Substitutions in a minibinder against a putative zinc protease

The target is a putative ATP-dependent zinc protease domain-containing protein from Pseudomonadaceae.

Target sequence: MSRVLPSLGLLALLSCSVFAAEPEPTIYGRYEYIHLDELGKTLRAKMDTGAMTASLSARDIKRFERDGEKWVRFRLAMDGADDTLYEHRLVRVSRIKARNEEQDVDDEEEERSQNSAKRPVIEMQLCIGDHQRMIEVNLADRSHFRYPLLIGAQAIDKLDGAIDPSRKYTAGRPDC

Starting minibinder: MSEEKIEKFYEEFKELMEENGVKDFEAFMDLFDEFEDYLEAQGANERDIQYLFIRQRKYFRSLQ

Here is the predicted structure of the unmutated complex.
Amino acid sequence: MSRVLPSLGLLALLSCSVFAAEPEPTIYGRYEYIHLDELGKTLRAKMDTGAMTASLSARDIKRFERDGEKWVRFRLAMDGADDTLYEHRLVRVSRIKARNEEQDVDDEEEERSQNSAKRPVIEMQLCIGDHQRMIEVNLADRSHFRYPLLIGAQAIDKLDGAIDPSRKYTAGRPDC
Amino acid sequence: MSEEKIEKFYEEFKELMEENGVKDFEAFMDLFDEFEDYLEAQGANERDIQYLFIRQRKYFRSLQ
């Protein structure tokens, strides 16, 4: 009887492994350039897996209704911004608790929740590198923070991304 | 880090801004992002770097 059975088993293993390639995640740095179509602007962003929802620095934030639809208006709160007034459909209102997960609230609960930061949420088309995704972005005054835009875990997941905190600006300038 | 070291880094970055002719906030951010690597190599923590950033941004704003 031949003792070559181990060689046949090895060939079978090689055949299986040729067909099972997993796509690699896109590696982003701790900071990236992000274009937001609704602003027509490219911003520096902090890539933050510790936050769920992306956050954009805004001031003069006012919710309103137009033709029975909920809206929000705002200006950018960052160095070098002009006084452009943006208006967007409101998706929801979130309450951000200190070091807790984000919650959705309705308009009637806003006034009763006296100790929370309530943030309007809108949708924006994000471009990072050559990747384009529709994401949710909350609005808050972040002008005291270093970066006007924070990209959270939901957006990073939609990008099939992973963060290397030792690197910066790995995607280059947005090119969508 | 010590207050003396923080003041030294503040002055170092201020000199870099002047040498590089930093005129707008984009150039300021580019230079500070590079300076962060130097600060981390010197053992600066996130609080110190944020404190330096706030002070340097205030100086930059005063030139506008």

All structures and binding outcomes here are computational predictions, and none has been measured.

1. Given R61K, binding is expected to be about the same as for the starting design, which stays as the reference, the best design so far. On binder helix 3, Arg61 forms a salt bridge with the target's Asp79, and lysine keeps it. Either positive side chain seems to serve here.

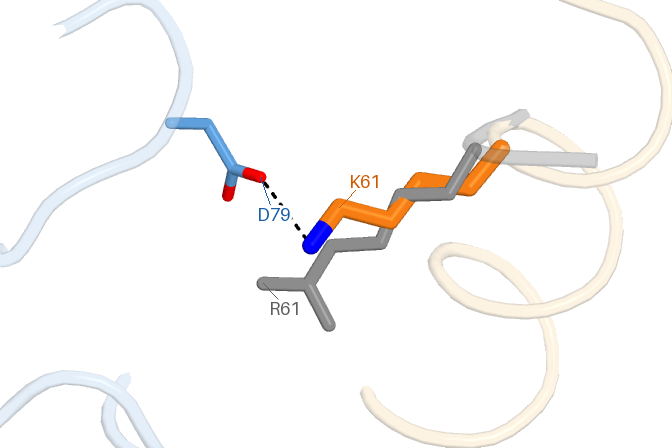
R61K beside target Asp79, with the old side chain in gray, the new one in orange and the target in blue. The close-ups each come from a single predicted structure, whose polar contacts are dashed; the text follows the consensus of the predictions, so the two can differ.

2. Consider D33E, which is predicted to improve binding and is carried forward. Asp33, on binder helix 2, pairs with the target's Arg44, hydrogen-bonds to its Tyr147 and Tyr169, rests against Tyr169 and makes a backbone hydrogen bond with its Lys168. Glutamate keeps all of this and also packs against target Tyr31, while binder Glu46 gains a salt bridge to target Arg146. The extra methylene probably lets the acid fit more snugly among the tyrosines without giving up its polar partners.

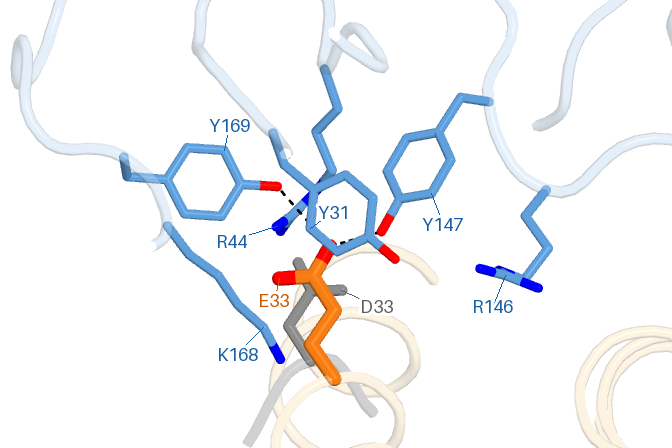
D33E among target Tyr31, Arg44, Arg146, Tyr147, Lys168 and Tyr169.

3. Carrying D24T and I54Q, the modelled complex appears more stable than the reference, and both substitutions are kept. Binder position 24 lies in a loop and has no lasting contact with the target as either residue. On helix 3, Ile54 only grazes target His144, whereas the glutamine amide hydrogen-bonds to that residue's backbone. This bond is the likelier source of the gain, though the step does not separate the two changes.

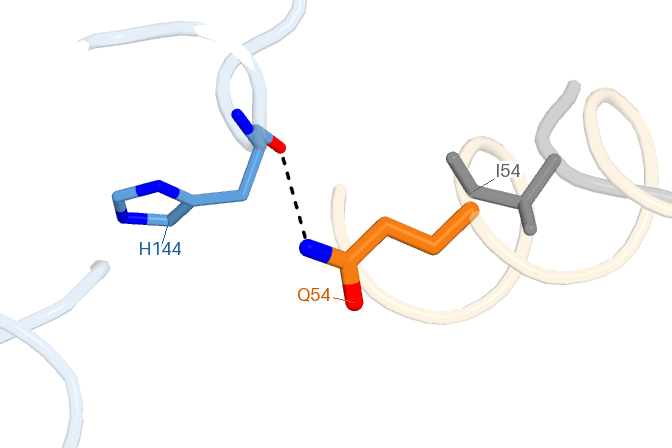
I54Q beside target His144.

4. Versus the reference, the variant with E26W and F53W is predicted to be the weaker binder, and it is dropped. On binder helix 2, Glu26 forms salt bridges with target Arg44 and Arg173. Tryptophan retains the backbone hydrogen bond to Arg44 but trades the charge pairs for packing against target Tyr33 and Arg44. On helix 3, Trp53 adds target Phe145 to the contact Phe53 makes with target Arg146. Binder Met29, meanwhile, loses its hold on Arg44. The added aromatic surface apparently fails to repay these losses, but either substitution could be responsible.

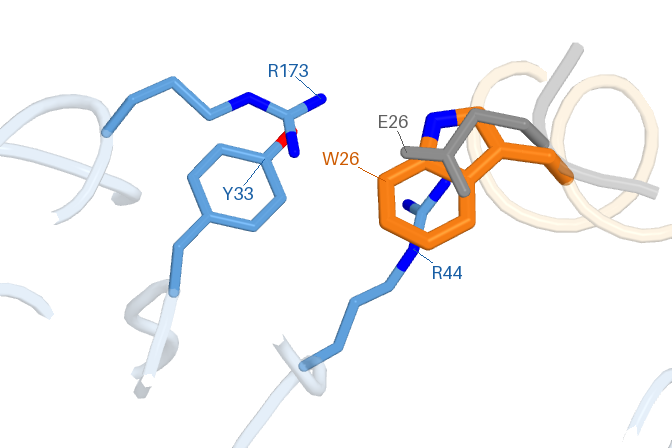
E26W with target Tyr33, Arg44 and Arg173.

5. With M29D and R57Y, predicted affinity for the target falls sharply, and neither is kept. In the reference, Met29 on binder helix 2 lies against target Arg44 and Tyr147, while Arg57 on helix 3 pairs with target Asp79 and hydrogen-bonds to the backbone of target Ser143. The variant cannot be placed reliably, so its contacts are unknown. Removing a nonpolar contact and a charged anchor together is a plausible cause.

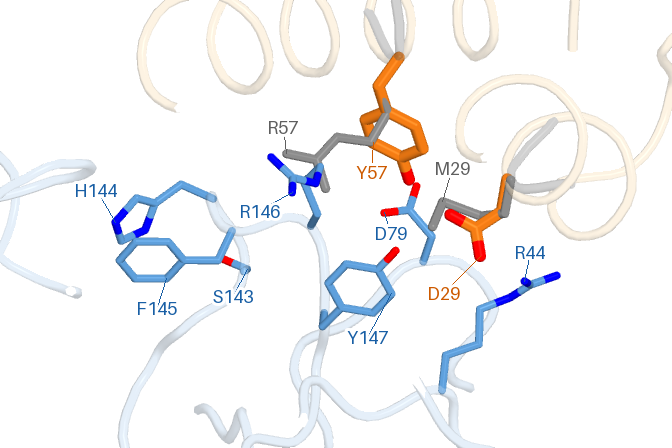
R57Y and M29D, overlaid on the reference pose, with target Arg44, Asp79 and Ser143 through Tyr147.

6. Taken on its own, E33D appears to disfavor binding in the prediction, so the binder keeps Glu33. This reverses step 2 and gives up what was gained there: the packing against target Tyr31 and the bridge from binder Glu46 to target Arg146. Asp33 picks up its own bridge to Arg146, and binder Arg57 gains a hydrogen bond to the backbone of target His144, but these do not seem to make up for the shorter side chain.

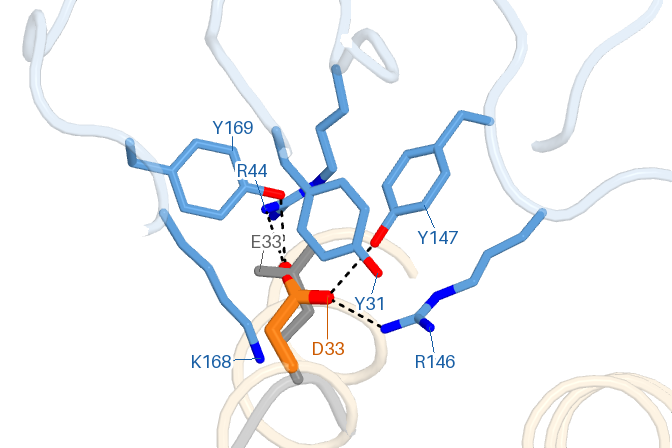
E33D among target Tyr31, Arg44, Arg146, Tyr147, Lys168 and Tyr169.

7. Given D30Q and E46H, binding is expected to be greatly diminished, and the reference stands. Each removes a binder acid from a salt bridge: Asp30 on helix 2 pairs with target Arg44, and Glu46 on helix 3 with target Arg146. No trustworthy bound arrangement emerges for the variant. Loss of negative charge opposite these arginines is a reasonable explanation, though the cost cannot be divided between the two positions.

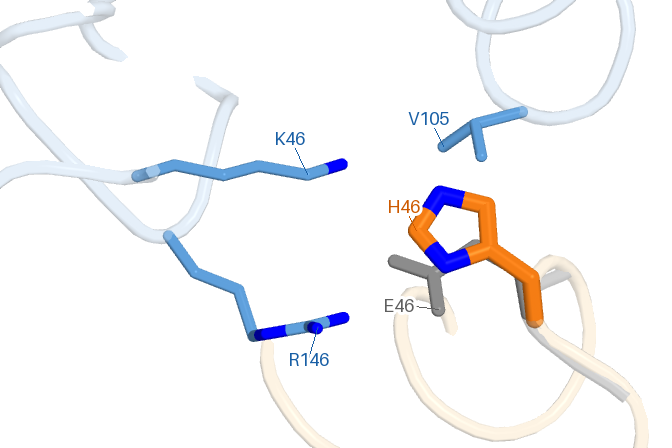
E46H, overlaid on the reference pose, with target Lys46, Val105 and Arg146.

8. Consider F53Y, which is computed to worsen binding and is set aside. Both rings lie against target Arg146 from binder helix 3, and with tyrosine present, binder Gln50 even gains a hydrogen bond to that arginine. The contacts do not explain the loss.

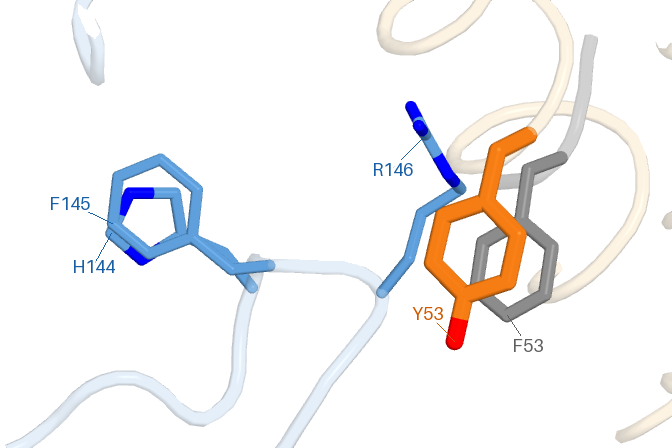
F53Y with target His144, Phe145 and Arg146.

9. Carrying Q50L, the complex is predicted to be more stable, and this variant becomes the reference. Gln50, on binder helix 3, hydrogen-bonds to the backbone of target His144. Leucine gives that up and settles against target Phe145, and the bridge from binder Glu46 to target Arg146 also disappears. Covering the aromatic ring with a nonpolar side chain seems to be worth more than those polar contacts, perhaps because they must compete with water.

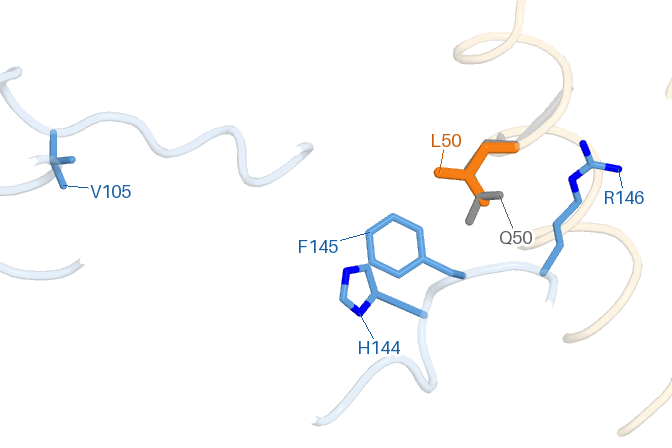
Q50L with target Val105, His144, Phe145 and Arg146.

10. Versus the reference, the variant with K5E and Q54L is predicted to be a far weaker binder, and both are discarded. Lys5, on binder helix 1, makes no persistent contact with the target, while Gln54 holds the backbone of target His144 through a hydrogen bond that a leucine side chain cannot make. That points toward position 54, but the variant has no dependable docked structure, and the charge reversal may also matter.

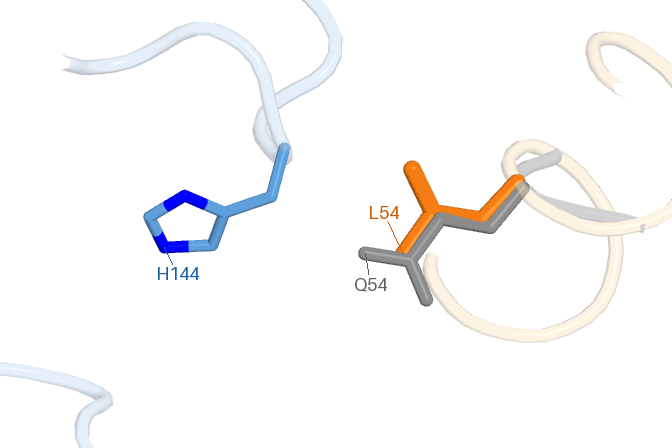
Q54L, overlaid on the reference pose, beside target His144.

11. The Q54H variant's computed affinity drops steeply, so the binder retains Gln54. Histidine preserves the hydrogen bond to the backbone of target His144 and adds packing against that residue, but binder Arg57 loses its bond to the backbone of target Phe145. The stiffer, bulkier ring may disturb its neighbor on helix 3. A hydrogen bond from position 54 is apparently not enough by itself.

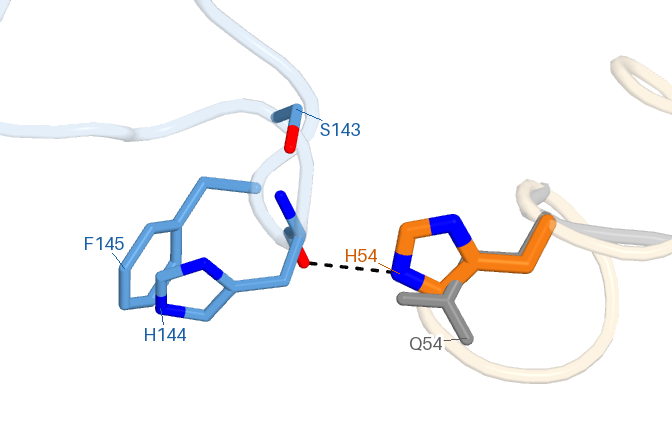
Q54H with target Ser143, His144 and Phe145.

12. Taken together, E15A and E34K appear to favor binding in the prediction, and both enter the reference. Neither position 15 on binder helix 1 nor position 34 on helix 2 touches the target consistently, before or after, so the contacts offer no explanation. An effect on helix stability or on the binder's own charge balance is conceivable.

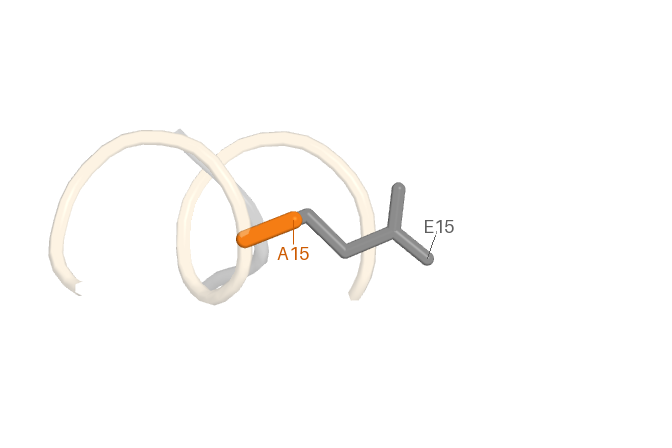
E15A, with no target residue near enough to be drawn.

13. Given F25E, the expected binding is much poorer, and the substitution is rejected. Phe25, on binder helix 2, rests against target Asp79. Glutamate still touches that residue but now sets one carboxylate beside another, and repulsion is the likely penalty. Acids suit much of this helix, but here it faces an acidic spot on the target.

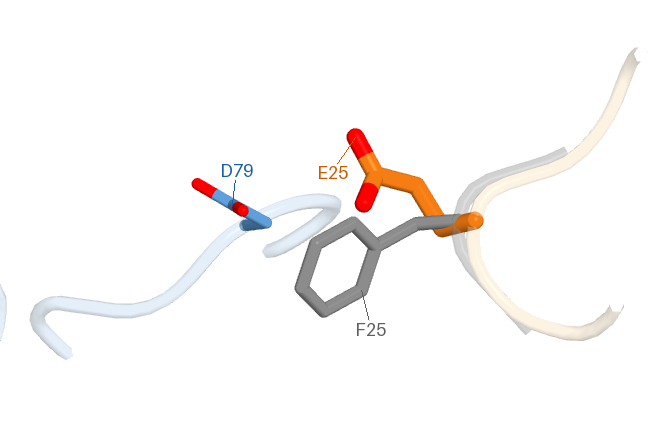
F25E beside target Asp79.

14. Consider E33D with Q54L, a pair predicted to worsen binding greatly and not retained. Binder Asp33 again loses target Tyr31 while gaining a bridge to target Arg146, and Leu54 merely brushes target His144, with no hydrogen bond. Binder Leu50 also comes off target Phe145, although binder Phe32 gains contact with Arg146. Both helices seem to fit less well, and this step alone cannot say which matters more.

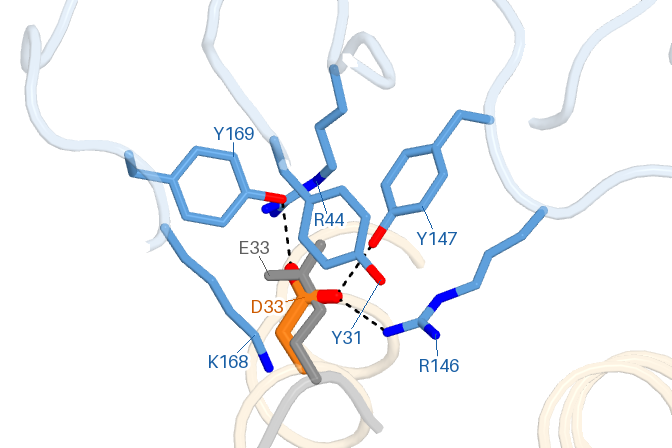
E33D with target Tyr31, Arg44, Arg146, Tyr147, Lys168 and Tyr169.

15. Carrying D30G, the modelled complex appears far less stable than the reference, which is retained. Binder Asp30 forms a salt bridge with target Arg44, which glycine scarcely reaches. Glycine also tends to loosen a helix, so the cost may be both electrostatic and structural. The result suggests that losing Asp30 contributes in step 7 too.

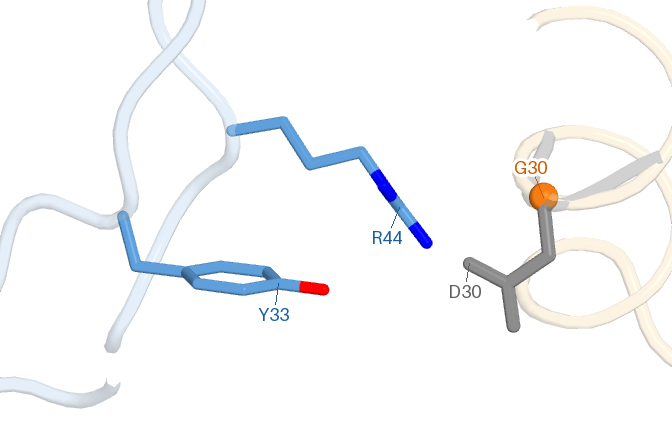
D30G with target Tyr33 and Arg44.

16. Versus the present reference, the E33D variant is predicted to be much the weaker binder, and Glu33 stays. As before, aspartate gains a bridge to target Arg146 but leaves target Tyr31, and binder Phe32 moves against Arg146. This substitution alone is thus enough for a large loss like that in step 14. Across the comparisons at position 33, the favored residue is consistently the one that reaches Tyr31.

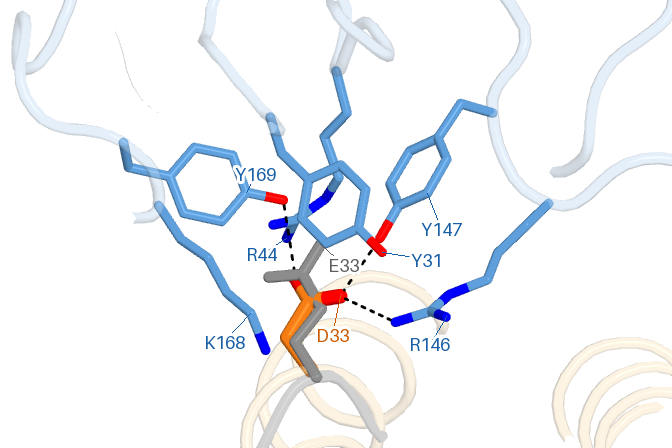
E33D near target Tyr31, Arg44, Arg146, Tyr147, Lys168 and Tyr169.

17. The F32Y variant's predicted affinity decreases greatly, and it is not carried forward. Phe32, on binder helix 2, makes only glancing contact with target Arg146. Tyrosine packs against that arginine and hydrogen-bonds to it, and binder Glu46 regains its bridge there. These added contacts do not account for the result, which echoes step 8: more interactions with Arg146 need not mean better predicted binding.

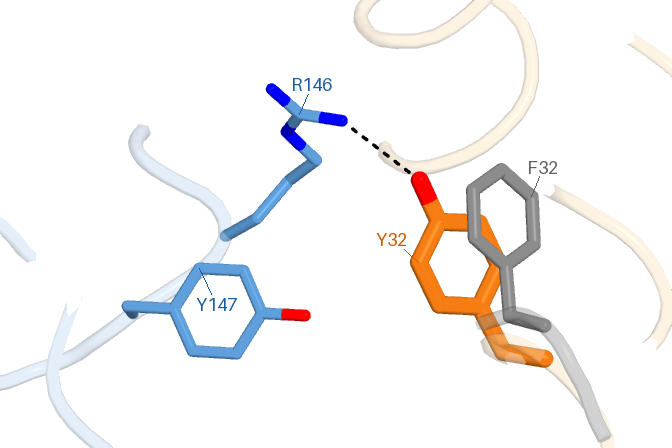
F32Y with target Arg146 and Tyr147.

18. Taken as a pair, E40D and L50I appear strongly to disfavor modelled binding, and neither is adopted. On binder helix 2, the shorter Asp40 loses the salt bridge that Glu40 makes with target Arg30. On helix 3, the β-branched Ile50 loses leucine's contact with target Phe145. Binder Glu36 also gives up its bridges to target Arg30 and Lys168 and its packing against target Tyr31. New contacts from binder Met29 to target Arg146, and from binder Arg57 to the backbone of target His144, do not compensate. Reach and shape probably matter even in such conservative changes, though neither is tested alone.

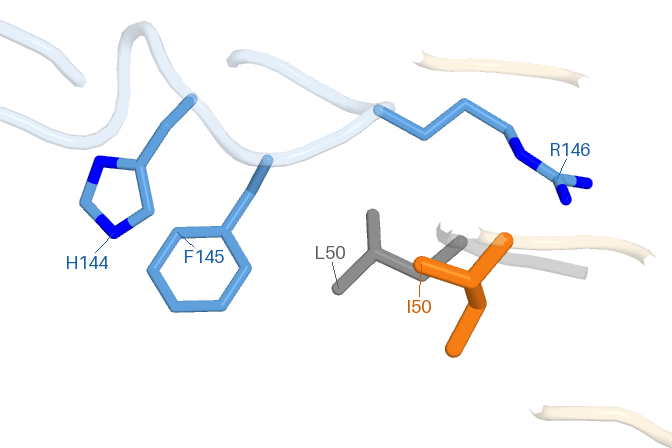
L50I with target His144, Phe145 and Arg146.

19. Given E26D, binding is expected to be essentially unaltered, and the reference keeps Glu26. From binder helix 2, aspartate makes the same salt bridge and backbone hydrogen bond with target Arg44. Unlike position 33, this site seems indifferent to the length of its acid.

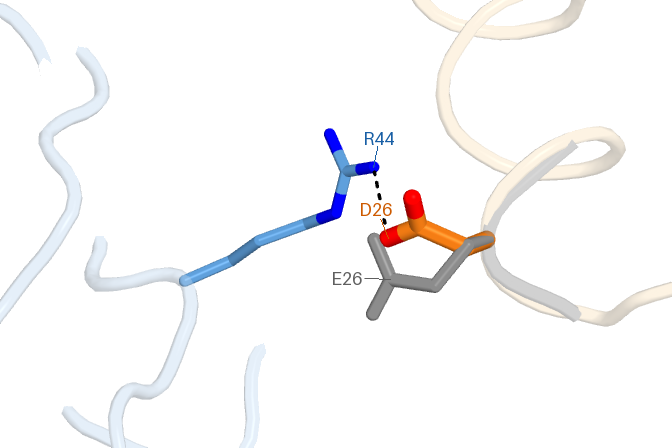
E26D beside target Arg44.

The best design overall is the reference from step 12. It carries E15A, D24T, D33E, E34K, Q50L and I54Q, has a confidently modelled interface, and is predicted to bind far better than the starting design.

Final minibinder: MSEEKIEKFYEEFKALMEENGVKTFEAFMDLFEKFEDYLEAQGANERDILYLFQRQRKYFRSLQ

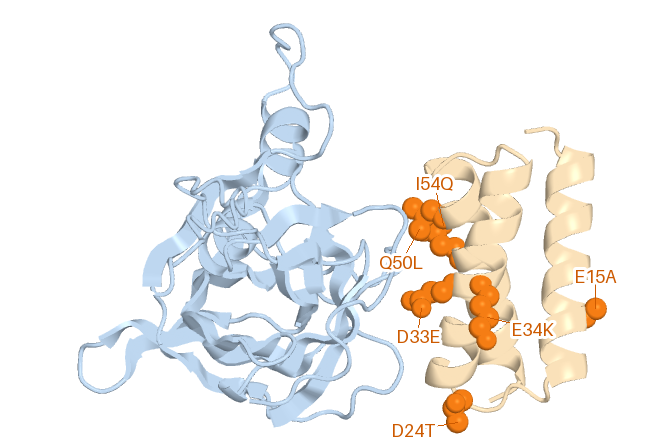
The whole final complex, with the target in pale blue, the binder in pale orange and the side chains that differ from the start as orange spheres.

The predictions favor an acidic face on binder helix 2, set against the target's basic residues. Binder positions 26, 30 and 33 converge on target Arg44. Position 26 accepts either acid, position 30 does far better as aspartate than as glycine, and position 33 prefers glutamate, probably for its reach to target Tyr31. Binder Glu36, Asp37 and Glu40 extend this face to target Arg30, Arg146 and Lys168, although none is varied alone. Binder Phe25 and Met29 supply nonpolar packing.

On helix 3, the predictions favor leucine at 50 against target Phe145, phenylalanine at 53 against target Arg146, and glutamine at 54 for the backbone of target His144. Binder Arg57 ties the neighboring target backbone to target Asp79, which also pairs with either arginine or lysine at binder position 61.

The changes to avoid in the binder, on these predictions, are an acid at 25, tyrosine at 32 or 53, and histidine at 54, along with removing the acid at 30 or shortening the one at 33. Tryptophans at 26 and 53 are disfavored together, as is E40D with L50I. This target seems to reward matched charge and side chains of suitable length and shape more than additional contacts.